# A nanobody against an actinomycete carrier domain

The surface our binder covers is an alanine-rich stretch of helix carrying a glutamate, together with neighbouring loops that mix acidic, polar and nonpolar side chains. It belongs to the target, a carrier domain-containing protein from Actinomycetes.

Target sequence: MGMSITDRIILVLTELNVPTATVAPDTTFEAMEIDSLLLEELALRLQKSFGIAIEPGELVPEQTVAEAAAVLAAKGVTVA

Starting nanobody (VHH): EVQLVESGGGLVQPGGSLRLSCAASGFTFDPPAIIGWVRRAPGKGEELVARIVVVLSYTSYADSVKGRFTISADISKNTAYLQMNSLRVEDTAVYYCARRSVLRPGRPDDFDYWGQGTLVTVSS

This is the structural model for those sequences.
Amino acid sequence: MGMSITDRIILVLTELNVPTATVAPDTTFEAMEIDSLLLEELALRLQKSFGIAIEPGELVPEQTVAEAAAVLAAKGVTVA
Amino acid sequence: EVQLVESGGGLVQPGGSLRLSCAASGFTFDPPAIIGWVRRAPGKGEELVARIVVVLSYTSYADSVKGRFTISADISKNTAYLQMNSLRVEDTAVYYCARRSVLRPGRPDDFDYWGQGTLVTVSS
Repeated sequence: MGMSITDRIILVLTELNVPTATVAPDTTFEAMEIDSLLLEELALRLQKSFGIAIEPGELVPEQTVAEAAAVLAAKGVTVA
Repeated sequence: EVQLVESGGGLVQPGGSLRLSCAASGFTFDPPAIIGWVRRAPGKGEELVARIVVVLSYTSYADSVKGRFTISADISKNTAYLQMNSLRVEDTAVYYCARRSVLRPGRPDDFDYWGQGTLVTVSS
């Protein structure tokens, strides 16, 4: 069983105590009411989880979970 | 020069099918791209009907076209497609191809580059 990059992002959001029961790949972070501080924490956890660098401005509240997954994929993140 | 050129529009009867193409020049879909198809009918605003996050092959559709339209991309041909099946009169519109880089984050309907549009007419 493999988790998609999208699923890994949602898992980390759950670990950050964001309600994710209605979150889909098309859900924006702002629709989840995620502020910039929590988005920074998400970025830090994703950096650690995937061993990559995420620069300021690469994740923004306006984007969807699927778009964030695409940013990670562009940085070389793969999942089995 | 960055261009998107649509083709494949035309007149078709209800229940028919068309395949729209969107050929890119001046850039490639090889860098992460988000491609959308947006339609505009007389008396209506713009509607994002289909979208693909190319590197993930993740597709999404407006409720009005789910199950009938399929978006795809062929990176080797630098071309995106919209397969439109079971066409209805209300699908009549000018269809625009649009593109944004995933590296410029934005809203789902936010695009940088637009084609000139191709007319689709569904009529008996």

Residues are numbered sequentially along each chain, not by an antibody scheme. Every structure and binding outcome here is computed, and none is measured.

All three of the nanobody's binding loops, CDR1, CDR2 and CDR3, reach the target. Each design makes one or more swaps in the current lead, the best design so far, and is compared with it. The starting sequence is our first lead.

## CDR2 and CDR3 across the helix and loops

Q: Does L56Y leave the binder's affinity intact?

A: No, predicted affinity drops. In the current lead, Leu56 of CDR2 rests on target Ala66, Ala69 and Ala70, whose methyl groups offer a shallow nonpolar surface. The tyrosine variant has no reliable pose, so its contacts are unknown. A rigid ring with a polar tip may fit this patch less well, and leucine stays.

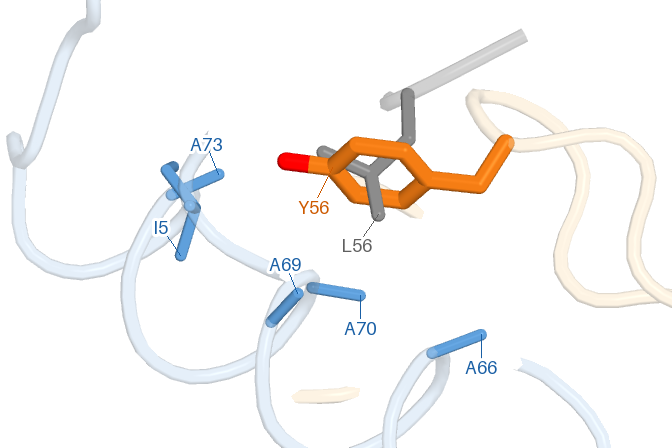
L56Y beside target Ala66, Ala69 and Ala70, with the old side chain in gray, the new one in orange and target residues in blue. Here and below, any dashes link polar atoms that lie close in one sampled model; the text follows the consensus of the predictions, so the two can differ.

Q: True or false: the Y58R+R100S variant binds less tightly than the current lead.

A: True, it is predicted to bind less tightly. Tyr58 of CDR2 lies against target Pro25, Asp26 and Ala66 and hydrogen-bonds to Asp26, while Arg100 of CDR3 forms a salt bridge with target Glu67. The variant cannot be placed with confidence. Losing either the ring or the charge pair could hurt, and this design cannot separate them. Neither swap is kept.

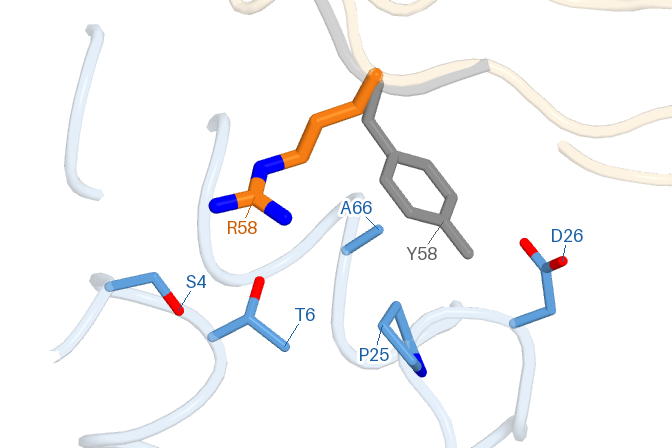
Y58R laid onto the lead's pose, near target Pro25, Asp26 and Ala66.

Q: Can we order P105R without worrying about losing binding?

A: No, binding is expected to drop. Pro105 of CDR3 sits against target Glu58 and Val60. Arginine might seem a natural partner for that glutamate, but no dependable pose emerges to support the pairing. Proline's compact ring and restrained backbone may be worth more here, and it stays.

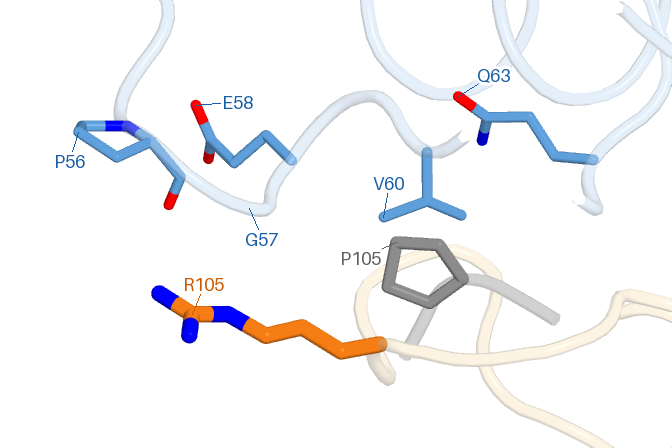
P105R laid onto the lead's pose, near target Glu58, Val60 and Gln63.

Q: Compared with the current lead, does R107W improve binding?

A: No, predicted binding declines. Arg107 of CDR3 leans on target Glu62, bringing positive charge near an acid, though without a salt bridge. Where tryptophan would sit is unresolved. A neutral, bulky ring plausibly suits this spot less than a flexible cation, so we keep arginine.

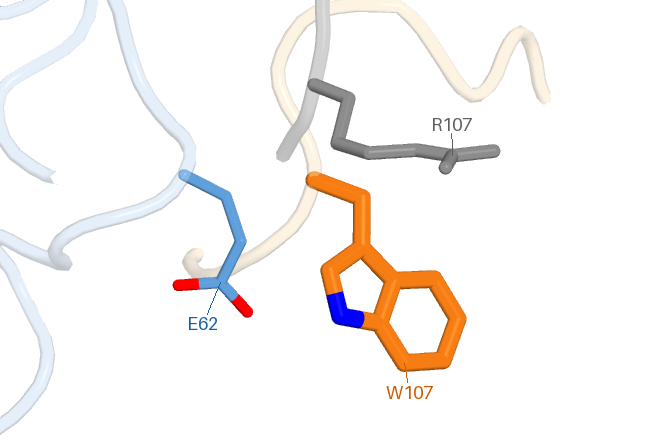
R107W laid onto the lead's pose, beside target Glu62.

## The helix glutamate

Q: Does affinity survive R100G+V102R intact?

A: No, computed affinity falls. In CDR3, Arg100 pairs with target Glu67, and Val102 covers target Glu67, Ala70 and Val71. The swaps in effect move the arginine along the loop, and the resulting pose is uncertain. They remove a salt-bridging side chain, loosen the backbone and put charge on a partly nonpolar patch, any of which might cost binding. Both are dropped.

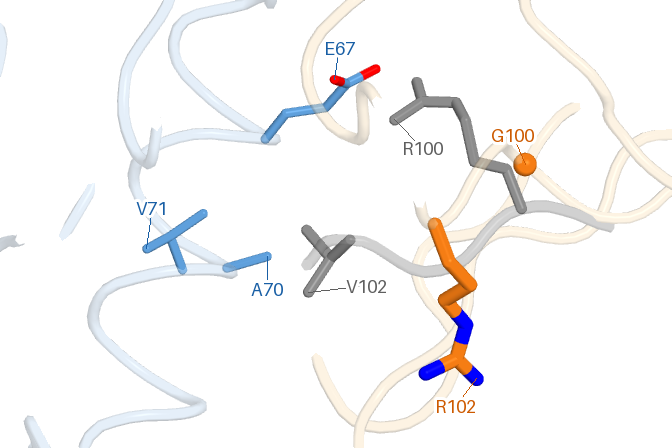
R100G+V102R laid onto the lead's pose, near target Glu67, Ala70 and Val71.

Q: True or false: I34Y weakens the binder's hold on the target.

A: True, the modelled hold is weaker. Ile34 of CDR1 presses against target Glu67, which binder Arg51 and Arg100 also engage. The variant gives no trustworthy pose, but a tyrosine could crowd this busy site. Isoleucine remains.

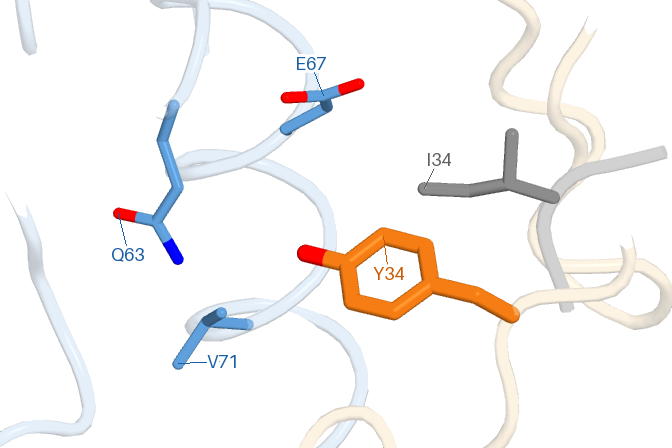
I34Y with target Gln63, Glu67 and Val71.

## The target loops and the start of the helix

Q: Is P105L safe to order without losing binding?

A: No, the prediction is for weaker binding. Leucine keeps binder position 105 nonpolar, where proline meets target Glu58 and Val60, yet the variant has no well-defined placement. With arginine and leucine both falling short, we can infer that proline's size or its shaping of CDR3 matters. The lead is unchanged.

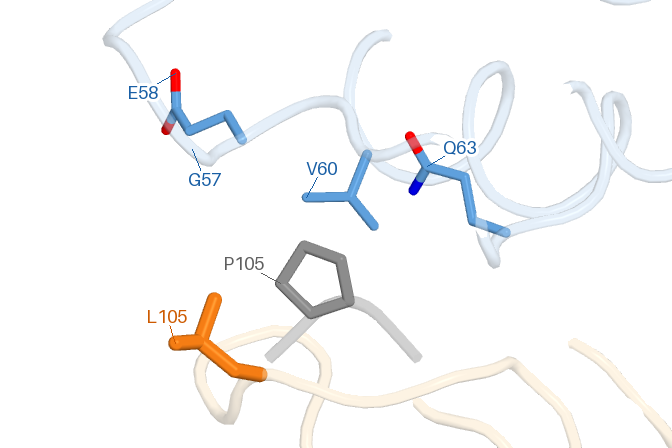
P105L laid onto the lead's pose, near target Gly57, Glu58 and Val60.

Q: Set beside the current lead, does the Y58F version bind better?

A: No, computed binding declines. Phenylalanine retains the ring of binder Tyr58 but lacks its hydroxyl, the natural source of the hydrogen bond to target Asp26. Without a reliable pose, we cannot say whether the ring still meets target Pro25 and Ala66. So small a change suggests that the hydroxyl itself contributes, and tyrosine stays.

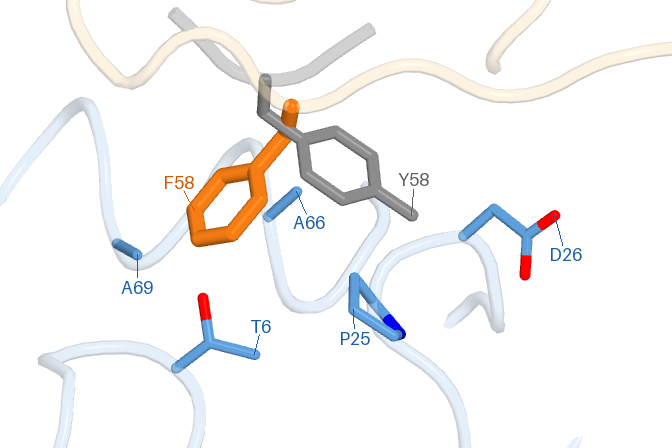
Y58F with target Pro25, Asp26 and Ala66.

Q: Does R107Y preserve the binder's affinity?

A: No, predicted affinity drops. Binder Arg107, which lies on target Glu62, again gives way to an aromatic residue, and again the new contacts are unresolved. Tyrosine can donate a hydrogen bond, but like tryptophan it lacks the charge and flexibility that may suit this acidic loop. Arginine is retained.

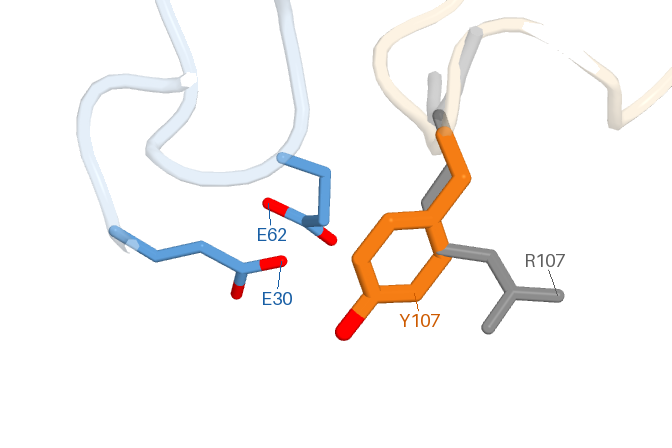
R107Y laid onto the lead's pose, near target Glu30 and Glu62.

Q: True or false: R51N binds less tightly than the current lead.

A: True, its predicted binding is weaker. Arg51 of CDR2 both lies against target Glu67 and forms a salt bridge with it. Asparagine is shorter and neutral, so it cannot supply that charge pair. This is the likely cost, although the variant's pose is uncertain. We keep Arg51.

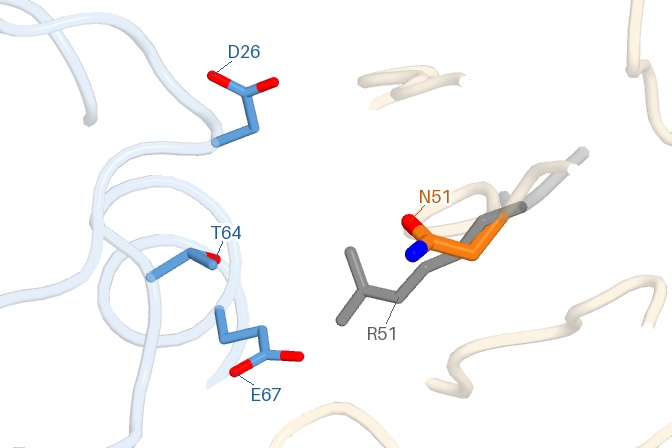
R51N with target Asp26, Thr64 and Glu67.

Q: Can we order G106Y and count on keeping binding?

A: No, binding is expected to fall. Gly106 of CDR3 only grazes target Val60, Glu62, Gln63 and Glu67. Light contact need not mean spare room: a large ring may collide with these neighbours or bend the loop. No firm pose is available to check this, and the swap is discarded.

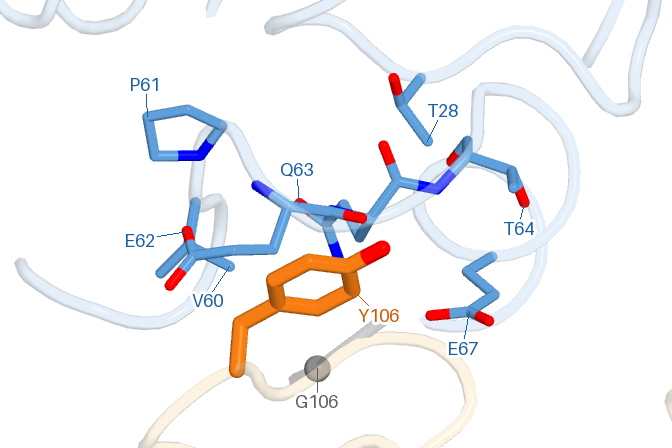
G106Y laid onto the lead's pose, among target Val60, Glu62, Gln63 and Glu67.

## The alanine face of the helix

Q: Compared with the current lead, does V55I improve binding?

A: Yes, predicted binding improves greatly. Val55 of CDR2 covers target Ala70 and Ala73, and isoleucine keeps both while reaching Ala74. Elsewhere, the backbone of binder Gly106 gains a hydrogen bond to target Glu67. The added carbon seems to extend the nonpolar fit along the helix while preserving valine's branched shape. This design becomes the current lead.

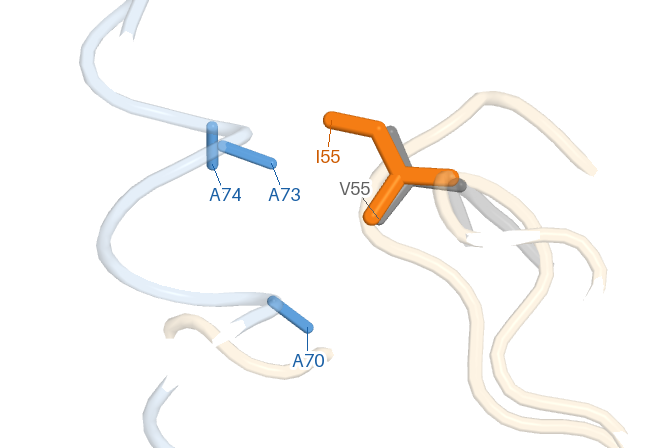
V55I with target Ala70, Ala73 and Ala74.

Q: Does P32V leave affinity intact?

A: It does more than that: predicted affinity increases. Pro32 of CDR1 has no steady contact with the target, and valine just brushes target Ala74. Binder Leu56 also regains the packing on target Ala66 seen in the starting design. These modest changes hardly explain the gain, though removing proline may let CDR1 settle differently. P32V joins V55I in the lead.

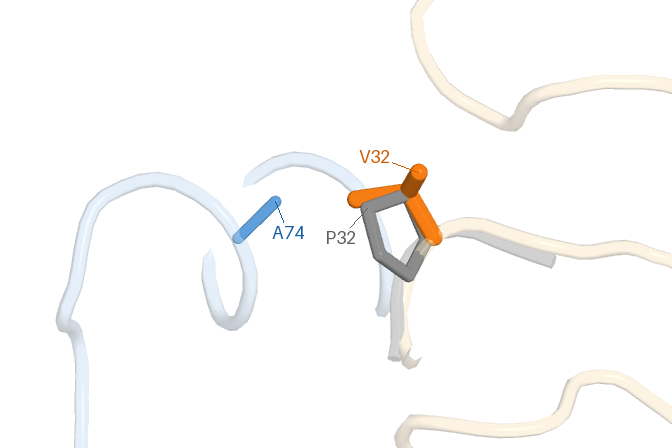
P32V beside target Ala74.

Q: True or false: the L56N variant binds less tightly than the current lead.

A: True, it is predicted to bind far less tightly. Binder Leu56 spans target Ala66, Ala69 and Ala70, whereas the asparagine variant cannot be reliably positioned. Alanine methyl groups offer an amide no hydrogen-bond partners. Taken with L56Y, this suggests a preference for a medium-sized aliphatic side chain, and leucine stays.

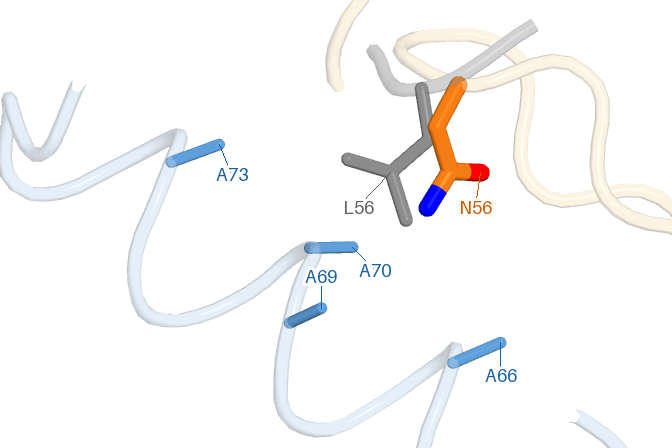
L56N with target Ala66, Ala69, Ala70 and Ala73.

Q: Could we order V32P+L103F with no fear of losing binding?

A: No, modelled binding drops. Leu103 of CDR3 only skims target Ala74, and phenylalanine packs against it, while restoring proline at binder position 32 removes a light touch on the same alanine. Undoing a favorable swap may explain the decline, so the effect of phenylalanine alone remains unknown. The lead keeps Val32 and Leu103.

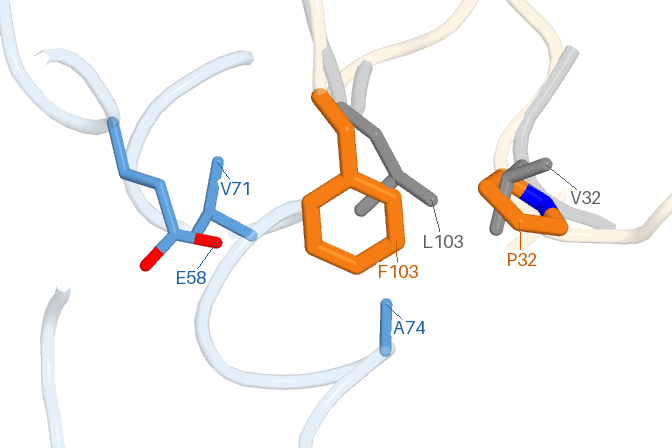
V32P+L103F with target Glu58, Val71 and Ala74.

Q: Does the V53I version bind better than the current lead?

A: Yes, computed binding improves. Val53 of CDR2 makes only glancing contact with target Ala70, whereas isoleucine settles onto target Ala66. Binder Leu56 gives up its packing on that alanine, and binder Arg51 gains a hydrogen bond to target Thr64. The longer side chain probably fills space over the helix and adjusts its neighbours. V53I is carried forward.

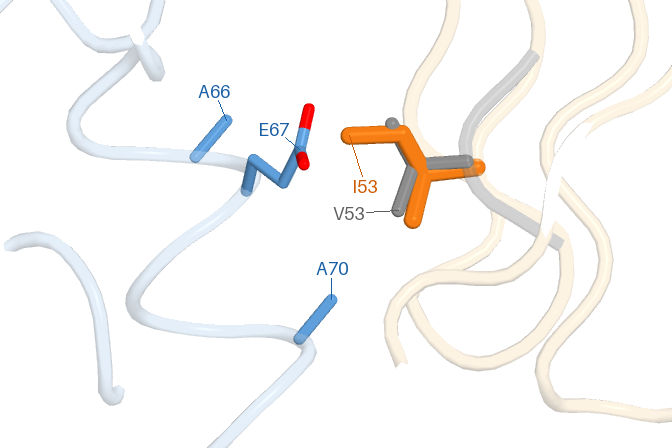
V53I with target Ala66, Glu67 and Ala70.

## Around the acidic side chains

Q: Does A33S+G106S leave the binder's affinity intact?

A: Predicted affinity actually rises. Position 33 in CDR1 makes no steady target contact as alanine or serine. In CDR3, Ser106 loses the backbone hydrogen bond that glycine makes to target Glu67, and only lightly touches target Val60, Glu62, Gln63 and Glu67. The contacts do not explain the gain, and neither swap can take the credit alone. Both enter the lead.

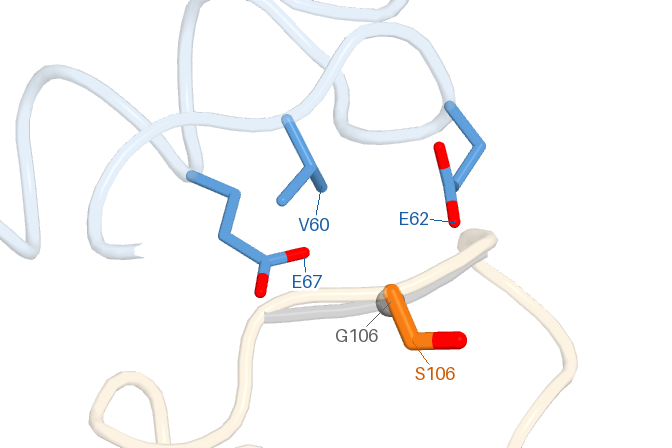
G106S with target Val60, Glu62 and Glu67.

Q: True or false: V32F+I34R holds the target less tightly than the current lead does.

A: True, and the predicted loss is large. In CDR1, Val32 brushes target Ala74 and Ile34 rests on target Glu67. The variant yields no credible pose. Another arginine may crowd a glutamate already paired with binder Arg51 and Arg100, or phenylalanine may be too bulky. We cannot tell which, and keep neither.

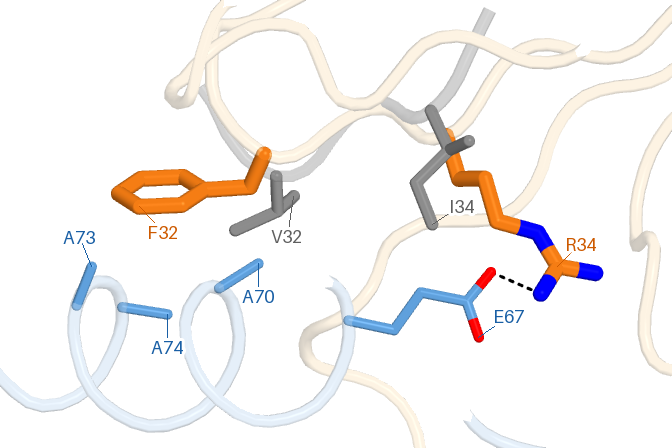
V32F+I34R with target Glu67, Ala70, Ala73 and Ala74.

Q: Can we order Y58N+R107N without worrying about binding?

A: No, predicted binding drops sharply. Binder Asn58 loses tyrosine's packing and hydrogen bond at target Asp26 and merely grazes target Pro25 and Ala66. Binder Asn107 has no steady contact, where arginine meets target Glu62.

The interface also rearranges. Binder Arg51 trades its bonds with target Thr64 and Glu67 for a salt bridge to target Asp26, which also gains a hydrogen bond from binder Ser60. Binder Pro108 shifts from target Thr28 to Glu62. The new contacts apparently fail to repay what shortening both side chains costs, and the lead stands.

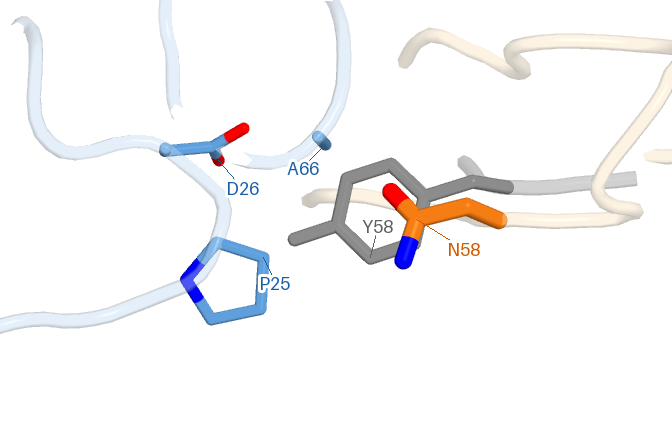
Y58N with target Pro25, Asp26 and Ala66.

## The whole interface

The best design overall carries P32V+A33S+V53I+V55I+G106S and is predicted to bind far better than the start, with a confidently modelled interface.

Final sequence: EVQLVESGGGLVQPGGSLRLSCAASGFTFDPVSIIGWVRRAPGKGEELVARIIVILSYTSYADSVKGRFTISADISKNTAYLQMNSLRVEDTAVYYCARRSVLRPSRPDDFDYWGQGTLVTVSS

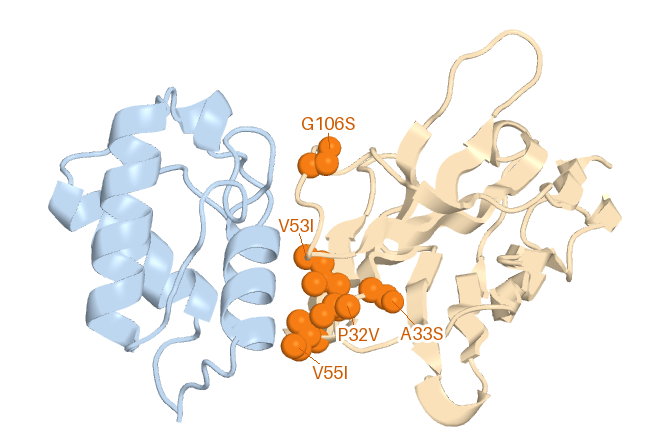
The whole final complex, with the target in pale blue, the binder in pale orange and side chains that differ from the start as orange spheres.

What does this target want from a binder? Over its helix, the predictions favor branched aliphatic side chains. Binder Ile53 covers target Ala66 and Glu67, Ile55 covers Ala70, Ala73 and Ala74, Leu56 covers Ala69 and Ala70, and Val102 meets Ala70. Isoleucine is preferred to valine at both 53 and 55.

At the target's acids, the predictions favor keeping binder Arg51 and Arg100 paired with Glu67, with binder Ile34 alongside and Arg51 also bonding to target Thr64. They favor binder Tyr58, hydroxyl included, at target Asp26, and binder Arg107 at target Glu62. In CDR3, Pro105 suits target Glu58 and Val60, while Pro108, never varied, rests on target Thr28 and Thor64. Valine is favored over proline at binder position 32, and serines at 33 and 106 are supported only as a pair.

The predictions argue against tyrosine at binder positions 34, 56 and 106, aromatic rings at 107, asparagine at 51 or 56, and arginine or leucine at 105. They favor modest nonpolar extensions over the alanines, with the existing partners of the target's acids left in place.